Designing a minibinder against thiamine diphosphokinase

The target was thiamine diphosphokinase from Eubacteriales, or possibly one domain of it. The binding site was a patch of loops and neighboring strands. All structures and binding outcomes described here were predicted by computation, and none came from an assay.

Target sequence: MKVLILTNGEYGDYSFCQEESHYDRVICADRGICHARALGITPDLIVGDFDSGSEEDLTYFESQGIRVLRFKPEKDETDTEIAVQQAIEMGAKEVDIYGGLGSRLDHSLANIHLLYPLLKRGISGRLLNPNNSVSLAMHQCIIKGEKGDLVSLIPFAGDVEGVTTTGLAYALHNATIPIGTSLGISNYLLGQVAEVTMKKGVLIVIKAND

Starting binder, a helical protein of 75 residues: SEAERFEEVNRNIAEADPETQRENNQISQRARAQVRAVARASGGGKGRAARRALRQIPQSYKRQREDLVRRRQQQ

Folding the sequences together gives this model.
């Protein structure tokens, strides 16, 4: 099962959304409903507190019988956290999140951290925007893209050991990427596929393009 | 093919001793640092001179790794 989460951040011109061809379920978090409507996507679930702001898009989907999970504003979890939890409960094996990367760095970093509960459960999670694909990996990661796409490998919680790469321009073989260094930054794809393996640790894997 | 030769070098280094793998990683790190230095000096890699350097760095990198494999095989 592949689940899409639409949150309220920045999507740009939406062209990147149309390149992904298939999702079994769609969850909208809060104002992500505006993006779903603009994209012509019908969500399976809408989550949020909805105590203020524009209600036109919410009314639109409610009139179609779309399930809405409302929660009180005083809950500690963010709308995106709840959406991730709902994706896990639906039995997701793959989760893509649109709108989780934006100009507020604190929000973007928090959303990258939400990929960790997915990783721990063996669920493939990604944050996507027009220029970036962000995931977490342990043991092995396959990176798909186009020749010249930038690839950065960043330690998530500590040193990453035994890093070996194929399909990247600057090859690593059984390398340690220490936390706090730039060793894994600014590599790039030589073709459409790269592989990264590691013996210990967790990498943030960022594929980017201009 | 150039892509096939690049992968052959990767296989040879992957099967090599830890010292050879460490040398490869240092070659890769230096090449990446050169790319970053060119980009920083030229505002993101723009301009004819910057584009020429960015083409030449990968070629030098490839030759250095081929030399590493050749030296190891001669030992």

The binder's second helix lay against the target's Y170 and L183, with its N24, N25, S28 and R32 hydrogen bonding to the target backbone. Its first helix touched the target's H173 and L190, and its third reached Y170 and A171. Every mutation was made in the binder, and each mutant was compared with the parent sequence, meaning the best design up to that point.

When A31L+R32Y was assessed, the binder was predicted to underperform the parent sequence. Both second-helix residues had rested on the target's Y170, and R32 had hydrogen bonded to the backbone of S182, L183 and I185. Tyrosine probably could not reproduce that network, but no reliable bound structure emerged, and the leucine may also have mattered.

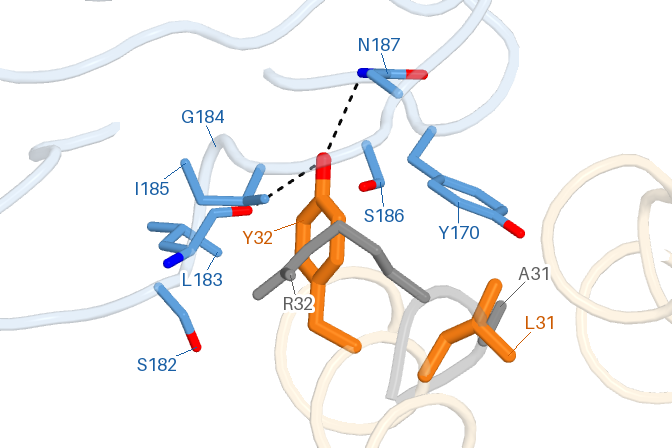
A31L+R32Y near the target's Y170, S182, L183 and I185, with old side chains gray, new ones orange and target residues blue. Dashes in these pictures mark polar contacts in a single prediction; only those that persist from model to model count as bonds in the text.

The F6Y+N24D mutant showed essentially unchanged predicted binding and was not kept. On the first helix, Y6 still touched the target's L190 and added a hydrogen bond to the L168 backbone. On the second, D24 bonded to the target's H173 in place of the A171 backbone. Packing against H173, L172 and L183 was lost elsewhere, so gains and losses may have cancelled.

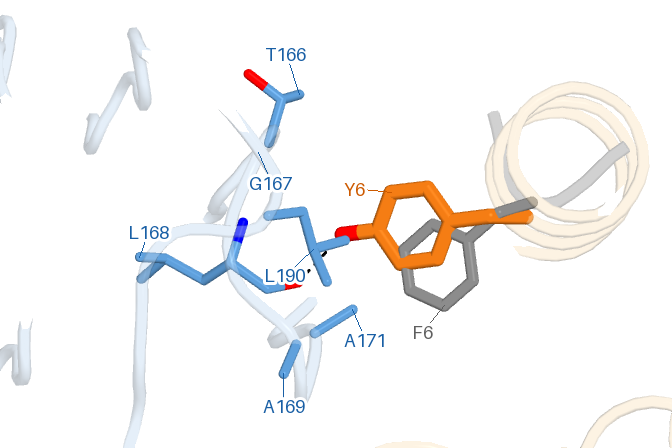
F6Y beside the target's L168, A169 and L190.

In mutant N25L+S28F, predicted binding was greatly diminished. On the second helix, N25 had hydrogen bonded to the backbone of the target's H173, and S28 to that of A171. The mutant could not be placed with confidence, plausibly because neither new side chain could make those bonds and phenylalanine needed far more room than serine.

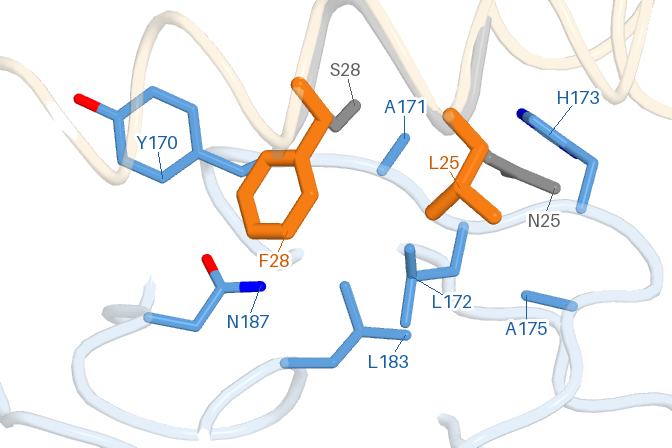
N25L+S28F laid onto the parent's pose, near the target's Y170, A171 and H173.

A14H+Y61F yielded a binder expected to grip about as firmly as the parent sequence, which was retained. On the first helix, A14 had only grazed the target's H173, whereas H14 met T164. On the third, F61 stayed against Y170 but lacked the hydroxyl that had bonded to the A171 backbone. New packing of the binder's V35 and I57 on Y170 may have compensated.

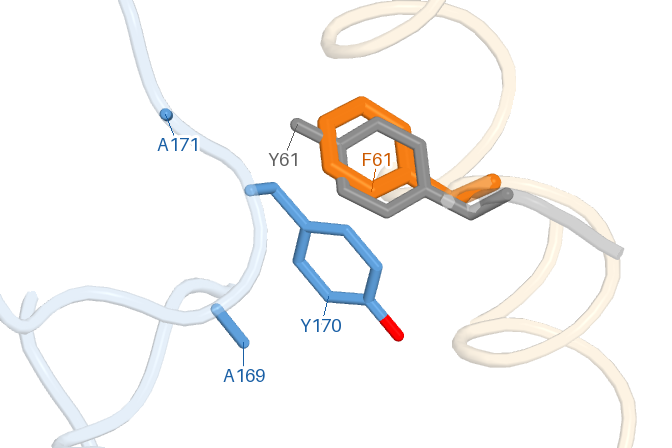
Y61F beside the target's A169, Y170 and A171.

In comparison to the parent sequence, the binder carrying N10R+Y61F showed a large loss of predicted affinity. N10, on the first helix, had lain against the target's H173, and the mutant gave no dependable complex. Since Y61F had been tolerated alongside A14H, the long, charged arginine was the likelier cause.

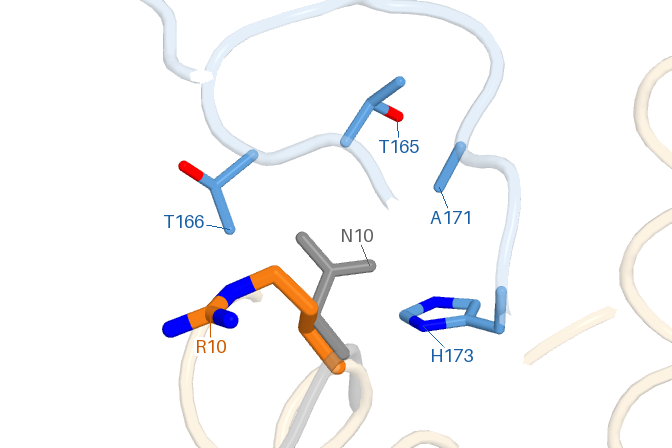
N10R laid onto the parent's pose, near the target's T165, T166 and H173.

On assessment, I13F+R65L was predicted to fall far short of the parent sequence. I13 on the first helix had packed against the target's H173, while R65 on the third had only brushed A171 and H173. An aromatic ring may have fitted poorly at position 13, though the mutant's placement was too uncertain to tell.

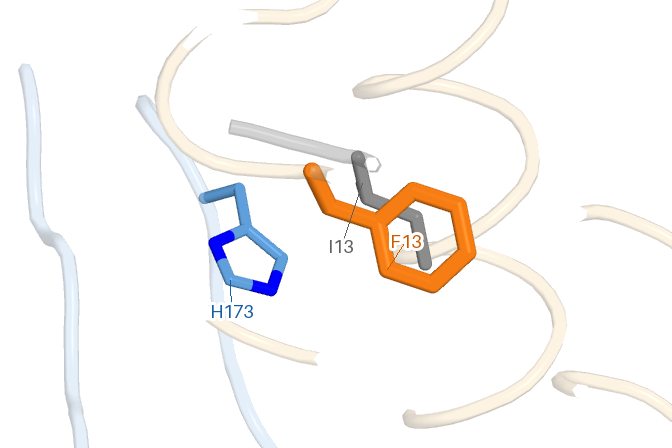
I13F beside the target's H173.

The F6L+I13H mutant showed sharply reduced binding in the prediction. These first-helix positions had contacted the target's L190 and H173, respectively. No trustworthy arrangement was found, but shrinking one side chain and making the other polar could have loosened the helix's fit.

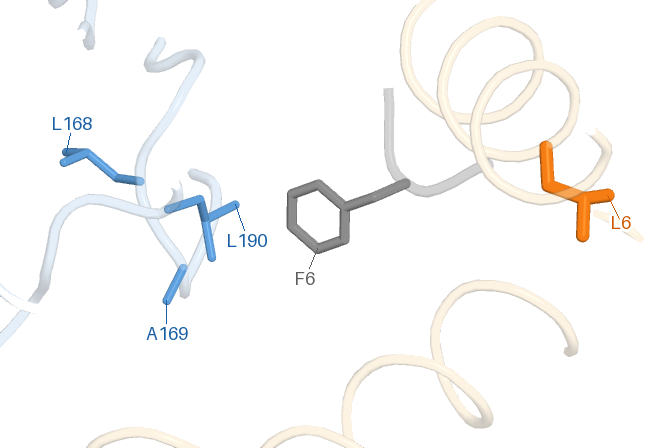
F6L laid onto the parent's pose, near the target's L168, A169 and L190.

In mutant I13Y+Q21M, computed binding was severely diminished. I13 and the second helix's Q21 had both leaned on the target's H173, and their replacements could not be reliably located. The space around that histidine may have been too tight for tyrosine, although the loss of glutamine's amide could also have counted.

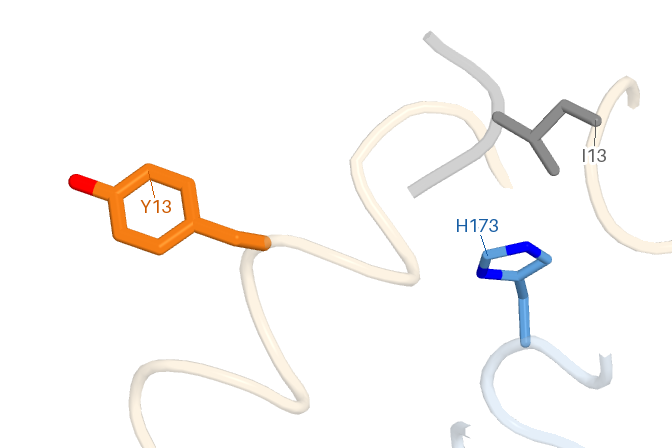
I13Y laid onto the parent's pose, next to the target's H173.

I13L+N25S yielded a binder expected to grip far less firmly than the parent sequence. Its binding geometry was unresolved. Leucine changed the branching beside the target's H173, while serine was perhaps too short to replace N25, which had packed on L172 and A175 and bonded to the H173 backbone.

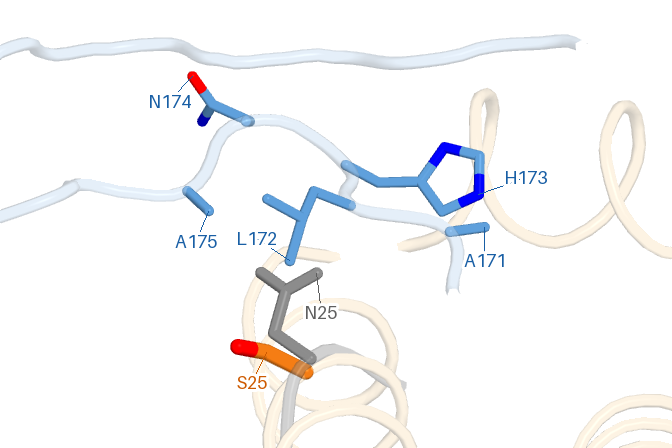
N25S laid onto the parent's pose, near the target's L172, H173 and A175.

In comparison to the parent sequence, the binder carrying A14N+Y61F showed a gain in predicted affinity, and it became the new parent. Where alanine had scarcely reached the target's H173, N14 packed against it and formed a hydrogen bond. F61 gave up the A171 bond and rested on A169 and Y170, while the binder's V35 and I57 again met Y170. This mutant differed from A14H+Y61F only at position 14, so its advantage over that pair lay with asparagine, probably through the bond to H173.

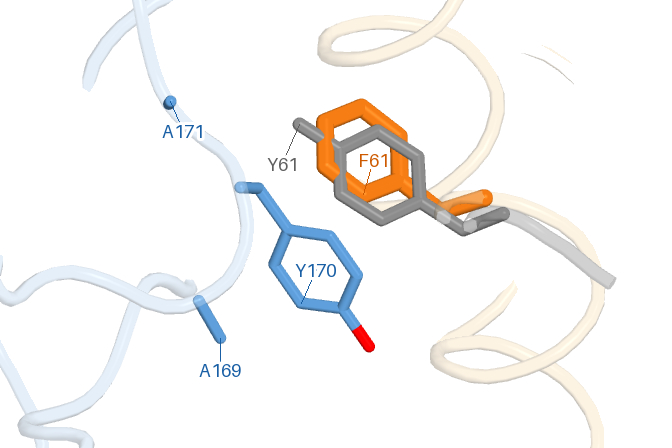
Y61F with the target's A169, Y170 and A171.

When Q29F+R32M was assessed, the binder was predicted to outperform the parent sequence by a wide margin, and both second-helix mutations were kept. Q29 had touched the target's L183, whereas F29 spanned L172 and L183. M32 lost arginine's backbone bonds but still packed on Y170, S186 and N187, and added G184. The binder's R36 also gained a bond to the target's S182 backbone. Nonpolar side chains seemed to suit this patch of leucines and tyrosine, though neither mutation was tested alone.

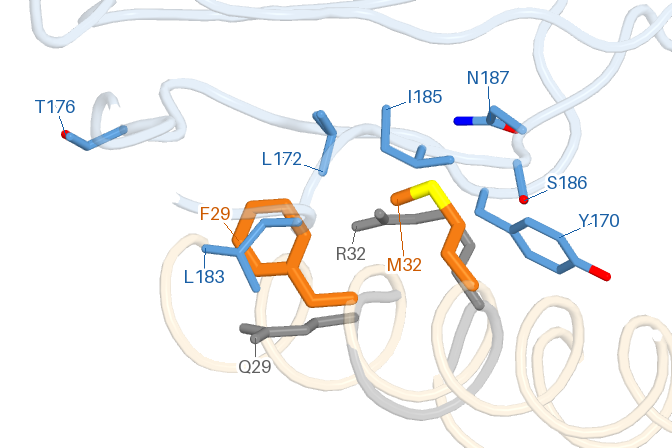
Q29F+R32M among the target's Y170, L172, L183, S186 and N187.

The A39R+P58Y mutant showed improved predicted binding and became the parent sequence. On the second helix, A39 had made no lasting contact, but R39 reached the target's L150 and formed a salt bridge with D210. On the third, P58 had skimmed Y170 and Y188, whereas Y58 lay against A169, Y170 and L190. Together, the larger side chains apparently extended the interface enough to outweigh some packing lost by the binder's V35 and I57.

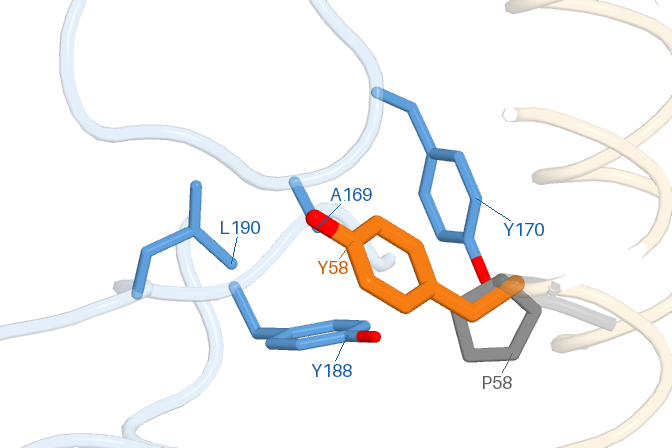
P58Y beside the target's A169, Y170, Y188 and L190.

In mutant N10V+N24Y, modelled binding was greatly diminished. V10 hardly reached the target's H173, where asparagine had packed, and the binder's Q21 lost its contact there too. Y24 lay on A171 and H173 without asparagine's hydrogen bond to the A171 backbone. Ring packing seemingly did not repay these losses.

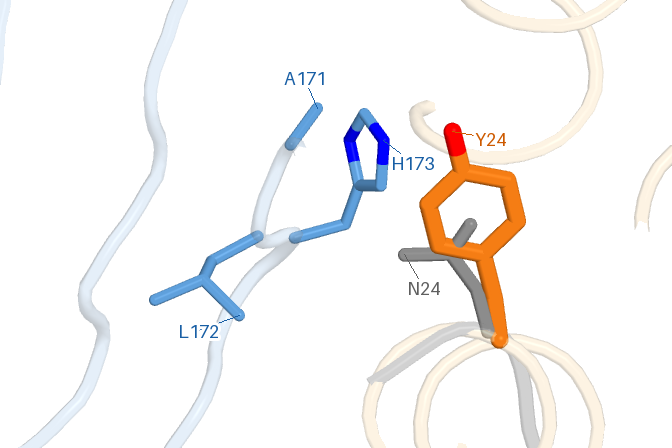
N24Y beside the target's A171, L172 and H173.

N25L+F29L yielded a binder expected to hold the target much less firmly than the parent sequence. L25 kept the target's A175 and L29 kept L183, but both lost L172, and the bond from position 25 to the H173 backbone disappeared. The binder shifted, and its Q21, S28 and R36 lost packing as well, suggesting that the original pair helped seat the second helix.

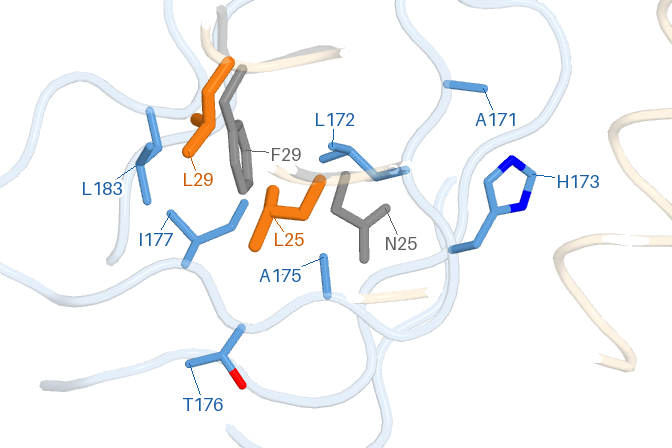
N25L+F29L near the target's L172, H173, A175 and L183.

In comparison to the parent sequence, the binder carrying R36V+R39Y showed a steep loss of computed affinity. On the second helix, V36 still touched the target's I185, and Y39 still touched L150. However, R36's bonds to the S182 and I185 backbone were gone, as was R39's salt bridge with D210. The arginines' charged, hydrogen-donating tips probably supplied something that packing could not.

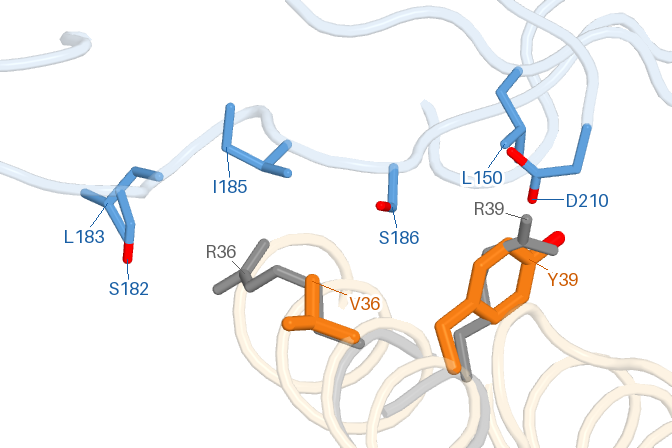
R36V+R39Y near the target's L150, S182, I185 and D210.

Once assessed, R36F+R39Q was predicted to perform far below the parent sequence. F36 rested on the target's I185 without arginine's backbone bonds, and Q39 exchanged L150 and D210 for a hydrogen bond to S186. Extra packing by the binder's F29 and V35 did not rescue the mutant, again suggesting a need for one or both arginines.

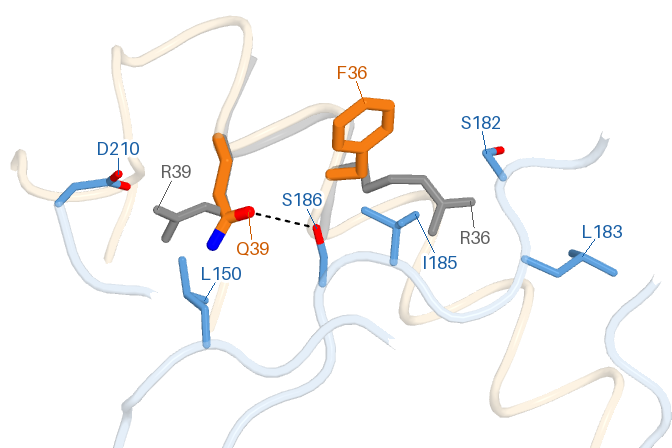
R36F+R39Q near the target's L150, I185, S186 and D210.

The F29V+L54E mutant showed reduced predicted binding and was set aside. V29 kept the target's L183 but no longer reached L172. Position 54, on the third helix, only grazed Y170 as either leucine or glutamate. The smaller side chain at 29 was the readier explanation, although the new charge could have contributed.

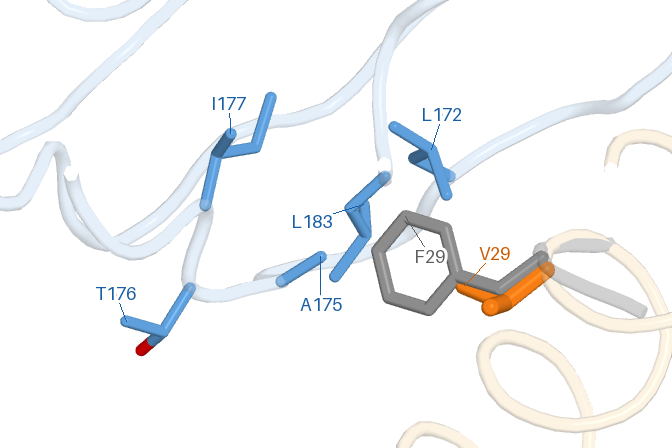
F29V beside the target's L172, A175 and L183.

The best design overall carried A14N+Q29F+R32M+A39R+P58Y+Y61F. It was predicted to bind far better than the starting binder, with a confidently modelled interface.

Final sequence: SEAERFEEVNRNINEADPETQRENNQISFRAMAQVRAVRRASGGGKGRAARRALRQIYQSFKRQREDLVRRRQQQ

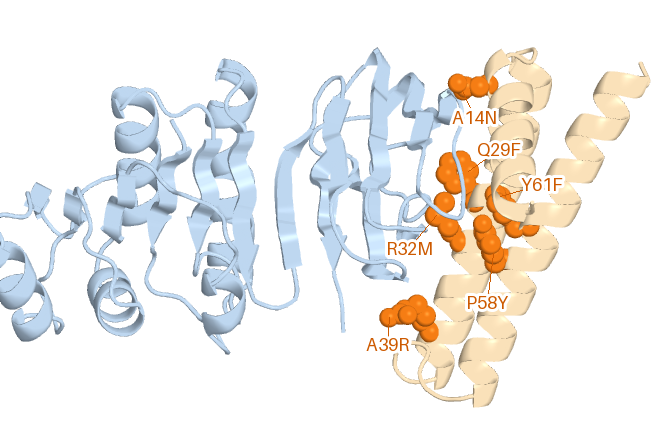
The final complex, with the target pale blue, the binder pale orange and side chains that differ from the start as orange spheres.

The predictions favored a binder that surrounded the target's Y170 with largely nonpolar side chains, here A31, M32, V35, Y58 and F61, and spanned the target's L172 and L183 with an aromatic ring at position 29. They favored the small polar N24, N25 and S28 for bonding to the target backbone at A171 and H173, and arginines at 36 and 39 for reaching the S182 and I185 backbone and the charge of D210. Asparagine was preferred to histidine at 14, although its H173 contact was not evident in the final complex.

The predictions also favored keeping the binder's F6 against the target's L190, where tyrosine appeared tolerable, and its N10, I13 and Q21 around H173. They disfavored reshaping that cluster, shrinking F29, replacing the arginines at 36 and 39 with neutral residues, and putting bulky hydrophobic groups at 24, 25 or 28. Because the mutations came in pairs, most of these preferences for single positions remained inferences.